Engineer: The target is a bacterial GIY-YIG domain-containing protein: MKQPCVYLLASGFHGTLYLGVTTDLIRRIDQHKRNLVAGFTRRYHVHTLVWYEQHPTLDSAIPREKALKQWKRAWKIELIEQNNPRWLDLYPGLL

The starting antibody Fv, numbered sequentially along each chain, is: VH: QVQLVQSGAEVKKPGSSVKVSCKASGGTFSSPLFHWVRQAPGQGLEWIGRIDADDGDTNYNQKFKGRATITADKSTSTAYMELSSLRSEDTAVYYCARPNLSTQEQFVYWGQGTLVTVSS VL: QIQLTQSPSSLSASVGDRVTITCSASSSLSLLYWYQQKPGKAPKAWIYYASTLASGVPSRFSGSGSGTDYTLTISSLQPEDFATYYCQQYLSNIFTFGGGTKVEIK

A model of the two together, with the target as the first chain:
């Protein structure tokens, strides 16, 4: 079963960040990487999956995404670097 | 886990200053944030301000009108809060507090508190 | 800065009672946080994101609300629940606490 996720994309190491929420992480990241999602990530080439968090329900994921939207950049960087200090693309590991 | 140990109780006269310390230990990948929160006897919690110990960035509650100064020493994992021009209404327990990395908006780790008494 | 007003400031209740306390914000919030504090002790994180219980918090506690109006509810009050409860917000790098609601034994 696919799980809701909150995720962060980056344009590169310490690059521009994009925050999103989805019910199918693999499909959603593939869409971003193929520029099939209109808006910010297509416009600014923000396609590297640098962090994600699985949730049991969308009702759990949505409040988390709202909270992270209010975070300053330095806090999001600390969250990424806890387990991904080099900002490696996590997408291949999902496949 | 993260532990926060604060300096001991102080008795101060009006018009003087106090500097309270908070030493952090334990916890790999701890948040760099130190917050200061006070509580007057029988009263509620009041946020004073915070520092990011990694880059020195600070934010303050406007109520303290530049009377509070928060600093940190990264090498000793210690934060300090100095409150100047003390008045009797500054009598309170002063807590340091820190979030965990995953929920930076909520204070999860608290020091034991430092009682500061301001009396003539 | 956002003001948080808690209501009531205190209440007396018996073991087994349903208790509801409120937190009202001066402007709309995305999320709200709650703490429990017992006398002589530091506060404990209790509820985050308005409705998610912190680890170890009994299921008799619940939180709800959005915008400007939030509640904490204890479905069946227990002896260990007699404490003061504070709401807290974070917006634009500023943290604010409500004034607290003291829950006392009747």
């Amino acid at each position: 079963m696919k799980q809701p996720c909150v995720y962060l994309l980056a344009s590169g190491f310490h690059g521009t960040l994009y925050l999103g929420v989805t019910t199918d992480l693999i499909r959603r990241i593939d869409q971003h990487k193929r520029n099939l999602v209109a808006g910010f990530t297509r416009r600014y080439h923000v396609h590297t999956l640098v962090w994600y968090e699985q949730h049991p329900t969308l009702d759990s994921a949505i409040p988390r995404e709202k909270a992270l939207k209010q975070w300053k950049r330095a806090w999001k960087i600390e969250l990424i670097e806890q387990n991904n200090p080099r900002w490696l693309d996590l997408y291949p590991g999902l496949l | 886990q993260v532990q926060l140990v604060q300096s001991g109780a102080e008795v101060k006269k009006p018009g003087s200053s106090v500097k309270v310390s908070c030493k952090a230990s334990g916890g790999t990948f701890s948040s760099p944030l130190f917050h200061w929160v006070r509580q007057a006897p029988g009263q509620g919690l009041e946020w004073i301000g915070r520092i990011d110990a990694d880059d020195g960035d600070t934010n303050y509650n406007q109520k303290f009108k530049g009377r509070a100064t928060i600093t940190a020493d990264k090498s000793t994992s210690t934060a300090y809060m100095e409150l100047s021009s003390l008045r009797s209404e500054d009598t309170a327990v002063y807590y340091c507090a820190r979030p965990n990395l995953s929920t930076q908006e909520q204070f999860v780790y608290w020091g034991q508190g430092t009682l500061v008494t301001v009396s003539s | 800065q956002i003001q948080l007003t808690q209501s009531p400031s205190s209440l007396s209740a018996s073991v087994g009672d349903r208790v509801t306390i409120t937190c009202s914000a001066s402007s709309s919030l995305s999320l709200l946080y709650w703490y429990q504090q017992k006398p002589g002790k530091a506060p404990k994180a209790w509820i985050y994101y308005a409705s998610t219980l912190a680890s170890g918090v009994p299921s008799r506690f619940s939180g709800s609300g959005s915008g400007t109006d939030y509640t904490l509810t204890i479905s069946s009050l227990q002896p260990e629940d007699f404490a003061t409860y504070y709401c807290q917000q974070y917006l634009s790098n500023i943290f604010t606490f409500g004034g607290g609601t003291k829950v006392e034994i009747k």

Analyst: Every structure and binding outcome here is a computed prediction, not a measurement.

Engineer: What does heavy-chain Leu33Gly/Leu101Lys with light-chain Leu31Ile do?

Analyst: Predicted affinity is essentially unchanged, so the parent sequence stays. Glycine gives up leucine's packing against target Trp75, Lys101 only grazes target Glu78 and Gln82, and Ile31 keeps target Pro63 and Ala67. New contacts, including light-chain Phe95 against Trp75, may compensate.

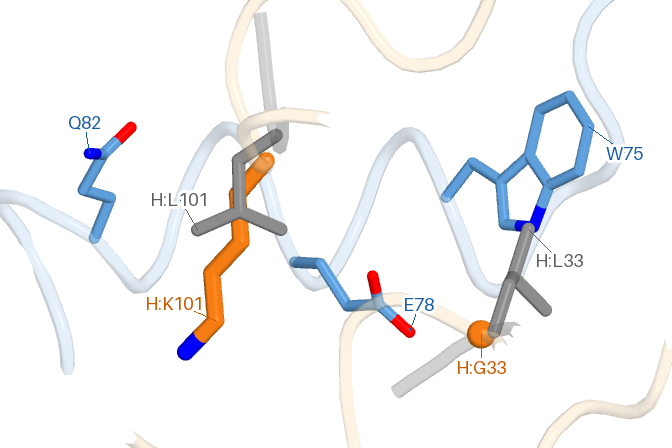
Heavy-chain Leu33Gly/Leu101Lys, with old side chains gray, new ones orange, and target Trp75, Glu78 and Gln82 blue. Here and below, any dashes link polar atoms that lie close in one sampled model; the description keeps to bonds found in a majority of the models.

Engineer: And heavy-chain Glu105Met with light-chain Ser30Asn/Tyr33Leu?

Analyst: A large predicted loss, with no reliable binding geometry. Glu105 lies against target Trp71 and hydrogen-bonds to it, a bond methionine is poorly suited to replace. That may matter most, since both original light-chain residues only brush the target.

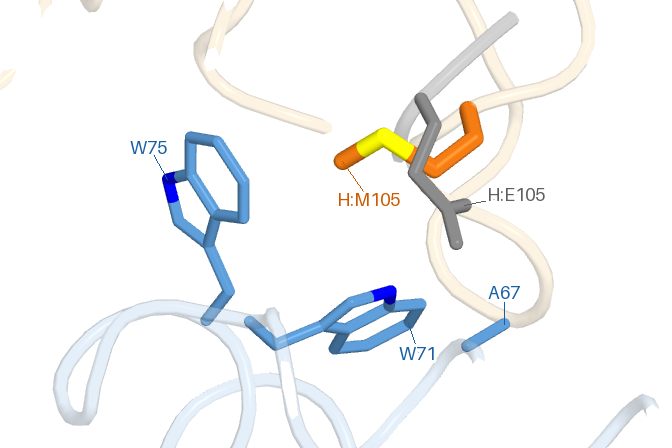
Heavy-chain Glu105Met beside target Ala67, Trp71 and Trp75.

Engineer: How about heavy-chain Asp52Arg/Thr103Gln with light-chain Tyr90Gln?

Analyst: Predicted affinity decreases sharply, and the mutant cannot be placed with confidence. Replacing Asp52 removes a like charge near target Glu78, but arginine adds bulk, and Tyr90 loses the ring that rests on target Gln70 and Trp75. No single cause can be isolated.

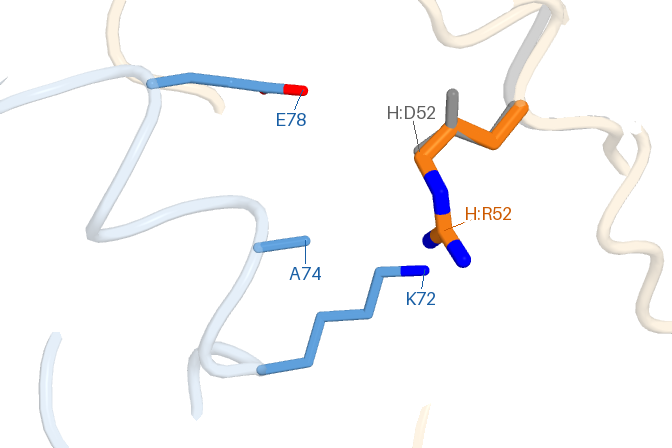
Heavy-chain Asp52Arg, overlaid on the parent pose, with target Lys72, Ala74 and Glu78.

Engineer: What about heavy-chain Arg50Ile with light-chain Tyr49Phe?

Analyst: The predicted effect is neutral, and neither mutation is kept. Isoleucine removes a positive charge near target Lys72. Phenylalanine still lies against target Arg64 but loses tyrosine's hydrogen bond to it and the packing with target Pro63 and Ala67. These effects may cancel.

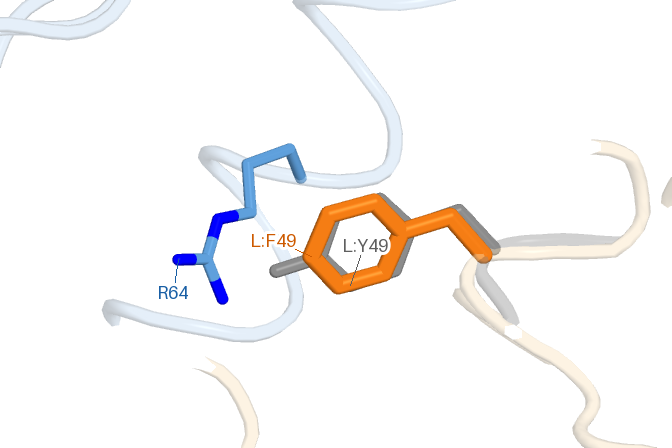
Light-chain Tyr49Phe at target Arg64, with the parent overlaid on the mutant pose.

Engineer: And heavy-chain Leu33Tyr with light-chain Tyr49Gln/Asn93Glu?

Analyst: This is predicted to destabilize the complex severely, leaving its arrangement uncertain. Tyrosine may crowd target Trp75 where Leu33 fits, while glutamine lacks the flat ring that Tyr49 presents to target Pro63, Arg64 and Ala67.

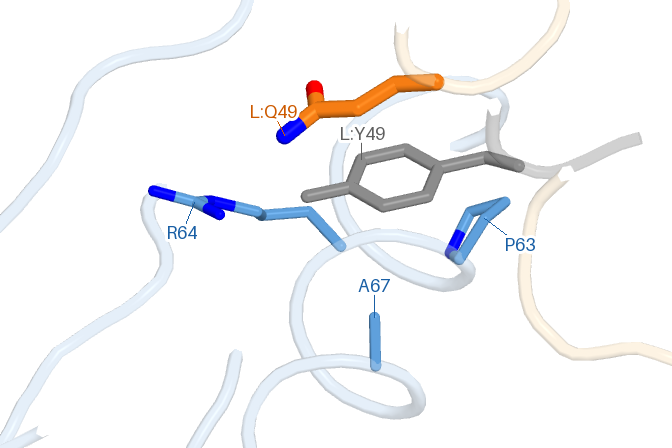
Light-chain Tyr49Gln near target Pro63, Arg64 and Ala67.

Engineer: How does heavy-chain Pro32Tyr/Leu101His with light-chain Tyr90Met fare?

Analyst: The predicted effect is negative. The antibody shifts, with Tyr32 hydrogen-bonding to target Glu78 and His101 to target Gln82. Met90, however, loses tyrosine's contacts with target Gln70 and Trp75. The added polar bonds apparently do not repay the lost packing.

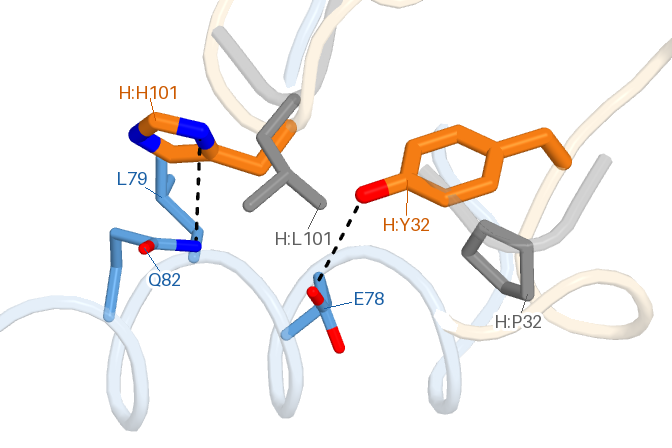
Heavy-chain Pro32Tyr/Leu101His with target Glu78, Leu79 and Gln82.

Engineer: What happens with heavy-chain Phe29Gln/Gln104Val/Glu105Met?

Analyst: Predicted affinity decreases steeply, and no dependable pose emerges. In the parent sequence, Phe29 meets target Gln82, Gln104 lies against target Trp71 and Trp75, and Glu105 bonds to Trp71. Glu105Met again accompanies a large loss, which suggests its importance without isolating it.

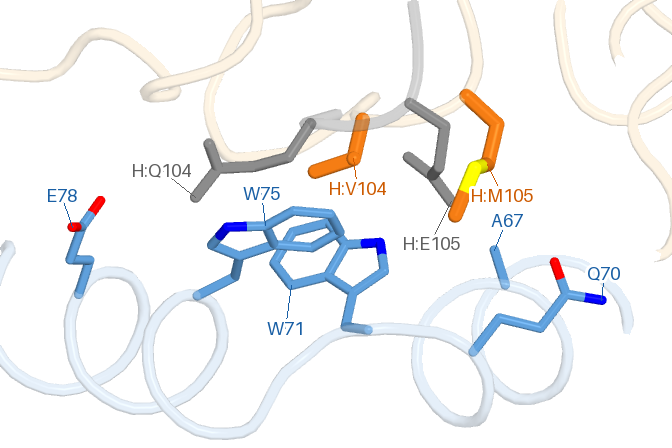
Heavy-chain Gln104Val/Glu105Met near target Trp71, Trp75 and Glu78.

Engineer: And heavy-chain Phe29Leu/Leu101Phe with light-chain Tyr33Trp?

Analyst: Predicted affinity holds about level, so the parent sequence remains. Leu29 lets go of target Gln82, while Phe101 keeps that residue and trades target Glu78 for Leu79. Trp33 finds no lasting contact, so the larger rings bring no evident benefit.

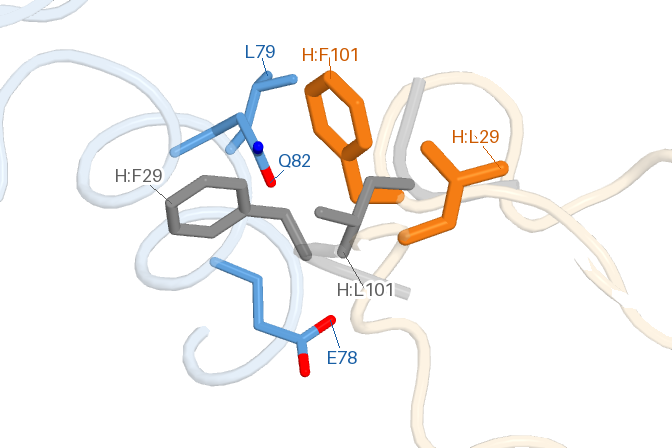
Heavy-chain Phe29Leu/Leu101Phe beside target Glu78, Leu79 and Gln82.

Engineer: What about heavy-chain Arg50Glu with light-chain Leu31His/Tyr49Thr?

Analyst: The predicted effect is strongly negative, with no trustworthy structure. Glutamate could in principle attract target Lys72. But Leu31 and Tyr49 both cover the target helix at Pro63 and Ala67, and replacing them together plausibly removes that support.

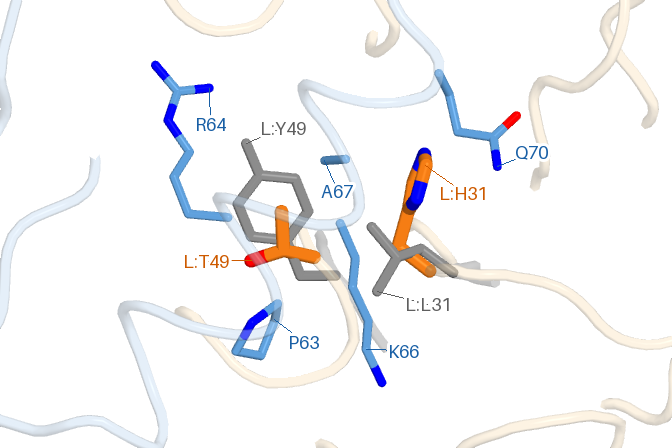
Light-chain Leu31His/Tyr49Thr with target Pro63, Arg64, Lys66 and Ala67.

Engineer: How about heavy-chain Asp52Ser/Ser102Arg with light-chain Tyr49His?

Analyst: A predicted loss. Arg102 keeps the backbone hydrogen bond to target Arg64 and adds a salt bridge to target Glu53, while Ser52 removes a like charge near target Glu78. His49 retains only the packing against Arg64. Phenylalanine loses the same contacts in a neutral mutant, so they do not fully explain this result.

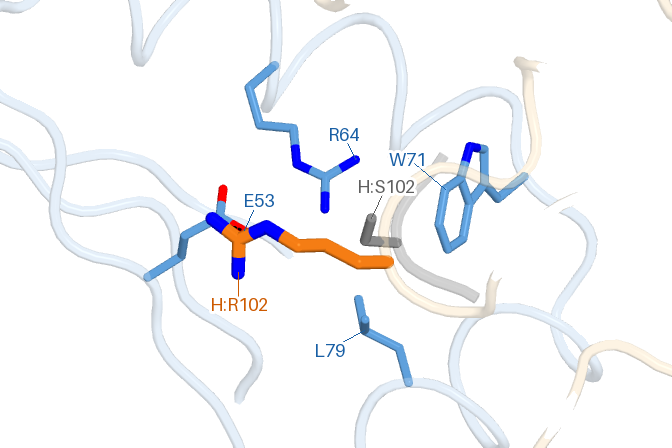
Heavy-chain Ser102Arg among target Glu53, Arg64, Trp71 and Leu79.

Engineer: And heavy-chain Asp54Tyr with light-chain Tyr49Asp/Leu91Val?

Analyst: This mutant is predicted to destabilize the complex greatly, and its placement is unresolved. Removing Asp54 near target Glu78 and offering an acid to target Arg64 both look electrostatically reasonable. One possible cost is that the small, charged Asp49 cannot cover the helix as a ring does.

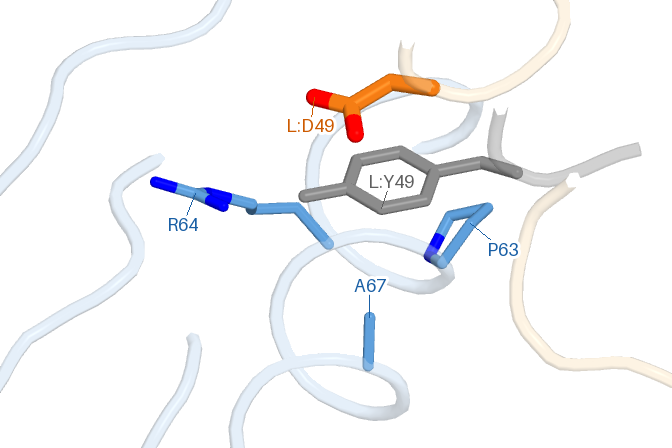
Light-chain Tyr49Asp beside target Pro63, Arg64 and Ala67.

Engineer: What does heavy-chain Asp57Thr/Glu105Arg with light-chain Tyr49Val do?

Analyst: It gives a large predicted loss and no credible pose. The mutations remove the acid paired with target Lys72, reverse the charge at target Trp71, and take away the ring against target Arg64. Any of these could contribute.

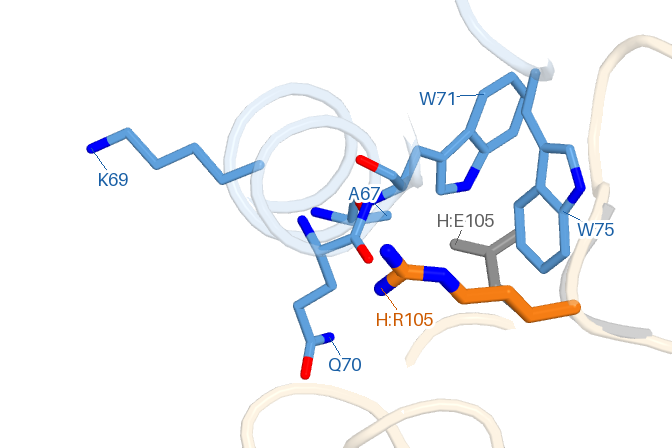
Heavy-chain Glu105Arg, overlaid on the parent pose, near target Gln70, Trp71 and Trp75.

Engineer: How about heavy-chain Phe29Ser/Ser31Ile with light-chain Thr52Arg?

Analyst: Predicted affinity increases, and this becomes the parent sequence. Direct contacts explain little: neither Ser29 nor Ile31 holds the target steadily, and Arg52 only skims target Ser60. Elsewhere, heavy-chain Leu101 gains target Leu79 and heavy-chain Asp52 no longer sits close to target Glu78, so the benefit may be indirect.

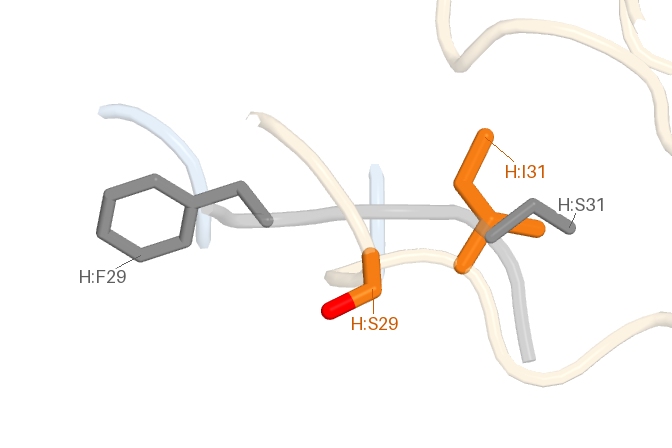
Heavy-chain Phe29Ser/Ser31Ile, with the parent overlaid on the mutant pose and no target residue near enough to draw.

Engineer: And heavy-chain Leu101Pro/Gln104Leu?

Analyst: A predicted gain, and both mutations carry forward. Leu104 gives up glutamine's hydrogen bond to the target Trp75 backbone but stays against target Trp71 and Trp75, whose rings should suit a nonpolar side chain. Pro101 keeps only target Glu78.

The pose shifts: heavy-chain Ser29 and Ser30 now hydrogen-bond to Glu78 and heavy-chain Ile31 meets Trp75, while the light chain loses some packing at target Pro63 and Ala67. Proline may reshape the loop, but neither mutation can take sole credit.

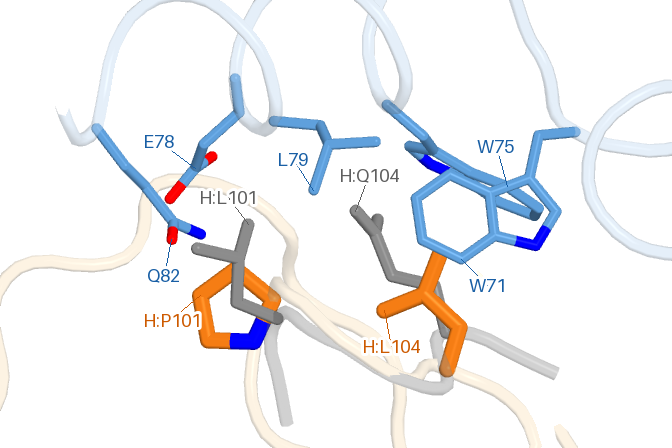
Heavy-chain Leu101Pro/Gln104Leu with target Trp71, Trp75, Glu78, Leu79 and Gln82.

Engineer: What about heavy-chain Thr103Val/Glu105Asn with light-chain Tyr49Thr?

Analyst: Predicted affinity decreases drastically, and the binding geometry becomes uncertain. Thr103 touches the target only lightly, whereas Glu105 and Tyr49 combine packing with hydrogen bonds at target Trp71 and Arg64, respectively. Their shorter replacements may not reach those partners.

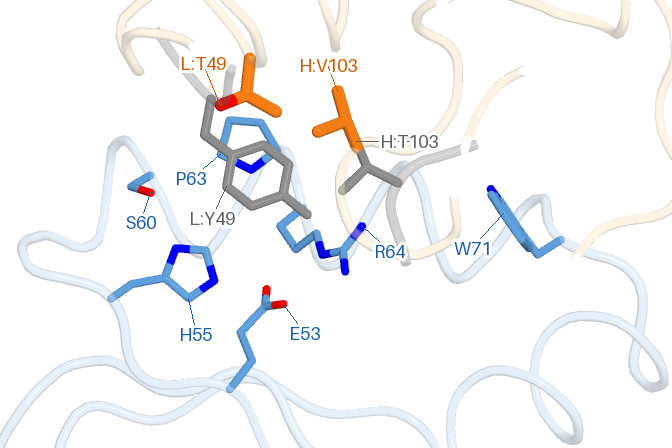
Heavy-chain Thr103Val and light-chain Tyr49Thr near target His55, Arg64 and Trp71.

Engineer: How does heavy-chain Ser29Asp/Thr103Gln with light-chain Ser30Lys fare?

Analyst: The predicted effect is strongly negative. Asp29 loses serine's hydrogen bond to target Glu78, and its negative charge may repel that residue. Gln103 and Lys30 remain marginal contacts, like the residues they replace, although effects on loop shape cannot be excluded.

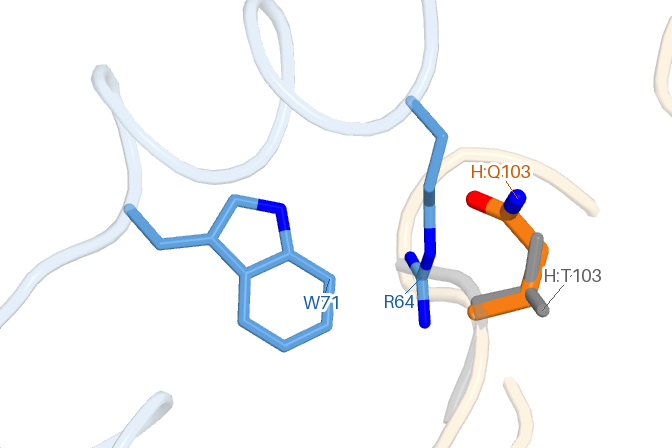
Heavy-chain Thr103Gln beside target Arg64 and Trp71.

Engineer: And heavy-chain Pro32Lys with light-chain Ser30Gly/Leu91Asp?

Analyst: This is predicted to stabilize the complex, and it becomes the parent sequence. The contacts do not show why. Positions 32 and 91 have no persistent partner before or after, and Gly30 merely brushes target Asp59 and Pro63. Altered loop flexibility is one possibility.

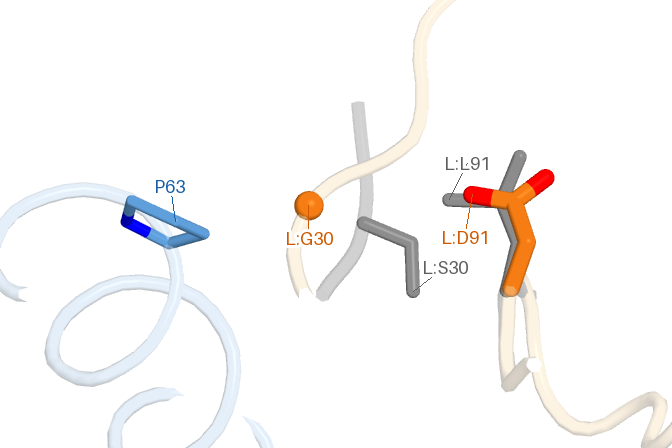
Light-chain Ser30Gly/Leu91Asp with target Pro63.

Engineer: What happens with light-chain Gly30Ala/Leu31Gln?

Analyst: Predicted affinity decreases, so the parent sequence stays. Ala30 gains target Lys66, while Gln31 keeps target Pro63 but trades target Ser60 and Arg64 for Ala67. Light-chain Tyr49 also loses target His55, and light-chain Ser66 loses target Asp59. Nonpolar leucine may seat this edge better than glutamine.

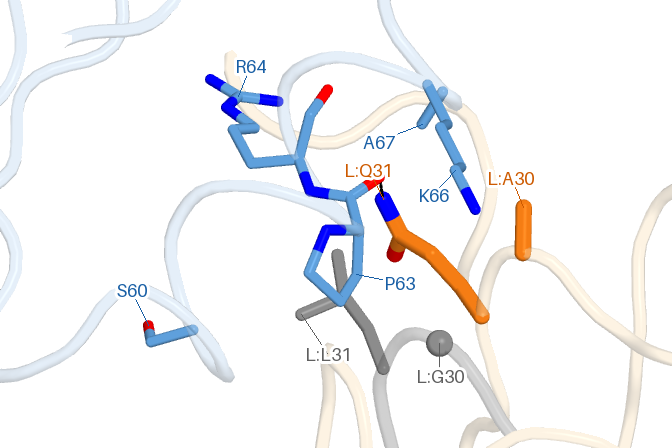
Light-chain Gly30Ala/Leu31Gln near target Ser60, Pro63, Arg64, Lys66 and Ala67.

Engineer: Which design is best overall?

Analyst: The one carrying heavy-chain Phe29Ser/Ser31Ile/Pro32Lys/Leu101Pro/Gln104Leu and light-chain Ser30Gly/Thr52Arg/Leu91Asp. It shows a large predicted gain over the start, with a confidently modeled interface: VH: QVQLVQSGAEVKKPGSSVKVSCKASGGTSSIKLFHWVRQAPGQGLEWIGRIDADDGDTNYNQKFKGRATITADKSTSTAYMELSSLRSEDTAVYYCARPNPSTLEQFVYWGQGTLVTVSS VL: QIQLTQSPSSLSASVGDRVTITCSASSSLGLLYWYQQKPGKAPKAWIYYASRLASGVPSRFSGSGSGTDYTLTISSLQPEDFATYYCQQYDSNIFTFGGGTKVEIK

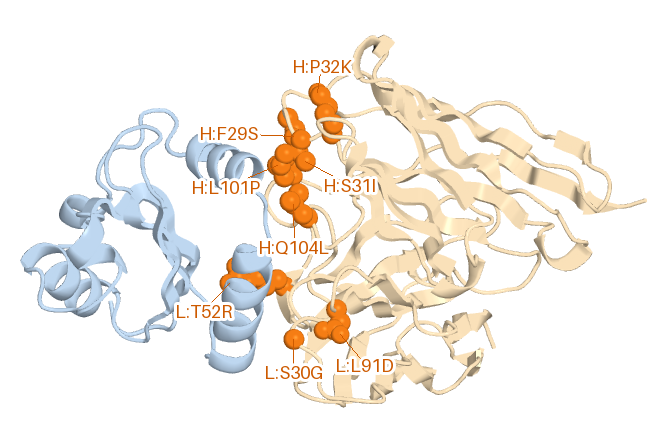
The whole final complex, with the target pale blue, the antibody pale orange, and side chains that differ from the start as orange spheres.

Engineer: What does this target want from a binder?

Analyst: The predictions favor nonpolar side chains against its tryptophans: heavy-chain Ile31, Leu33 and Leu104 at target Trp75, with Leu104 also covering target Trp71. Heavy-chain Glu105 adds packing and a hydrogen bond at Trp71.

Around that patch, they favor matched polar partners. Target Glu78 takes hydrogen bonds from the small, neutral heavy-chain Ser29 and Ser30, with heavy-chain Pro101 alongside. Target Lys72 forms salt bridges with heavy-chain Asp52, Asp55 and Asp57.

Target Arg64 is held by the heavy-chain Ser102 backbone, nonpolar light-chain Leu31 and aromatic light-chain Tyr49. Nearby, light-chain Arg52 hydrogen-bonds to the backbone of target Gln54.

The predictions disfavor replacing heavy-chain Glu105 or Thr103, an acid at heavy-chain position 29, a polar residue at light-chain position 31, and every tested replacement of light-chain Tyr49 except phenylalanine. Each caution is an inference from combined mutations. An added salt bridge or hydrogen bond does not ensure a predicted gain when packing is lost elsewhere.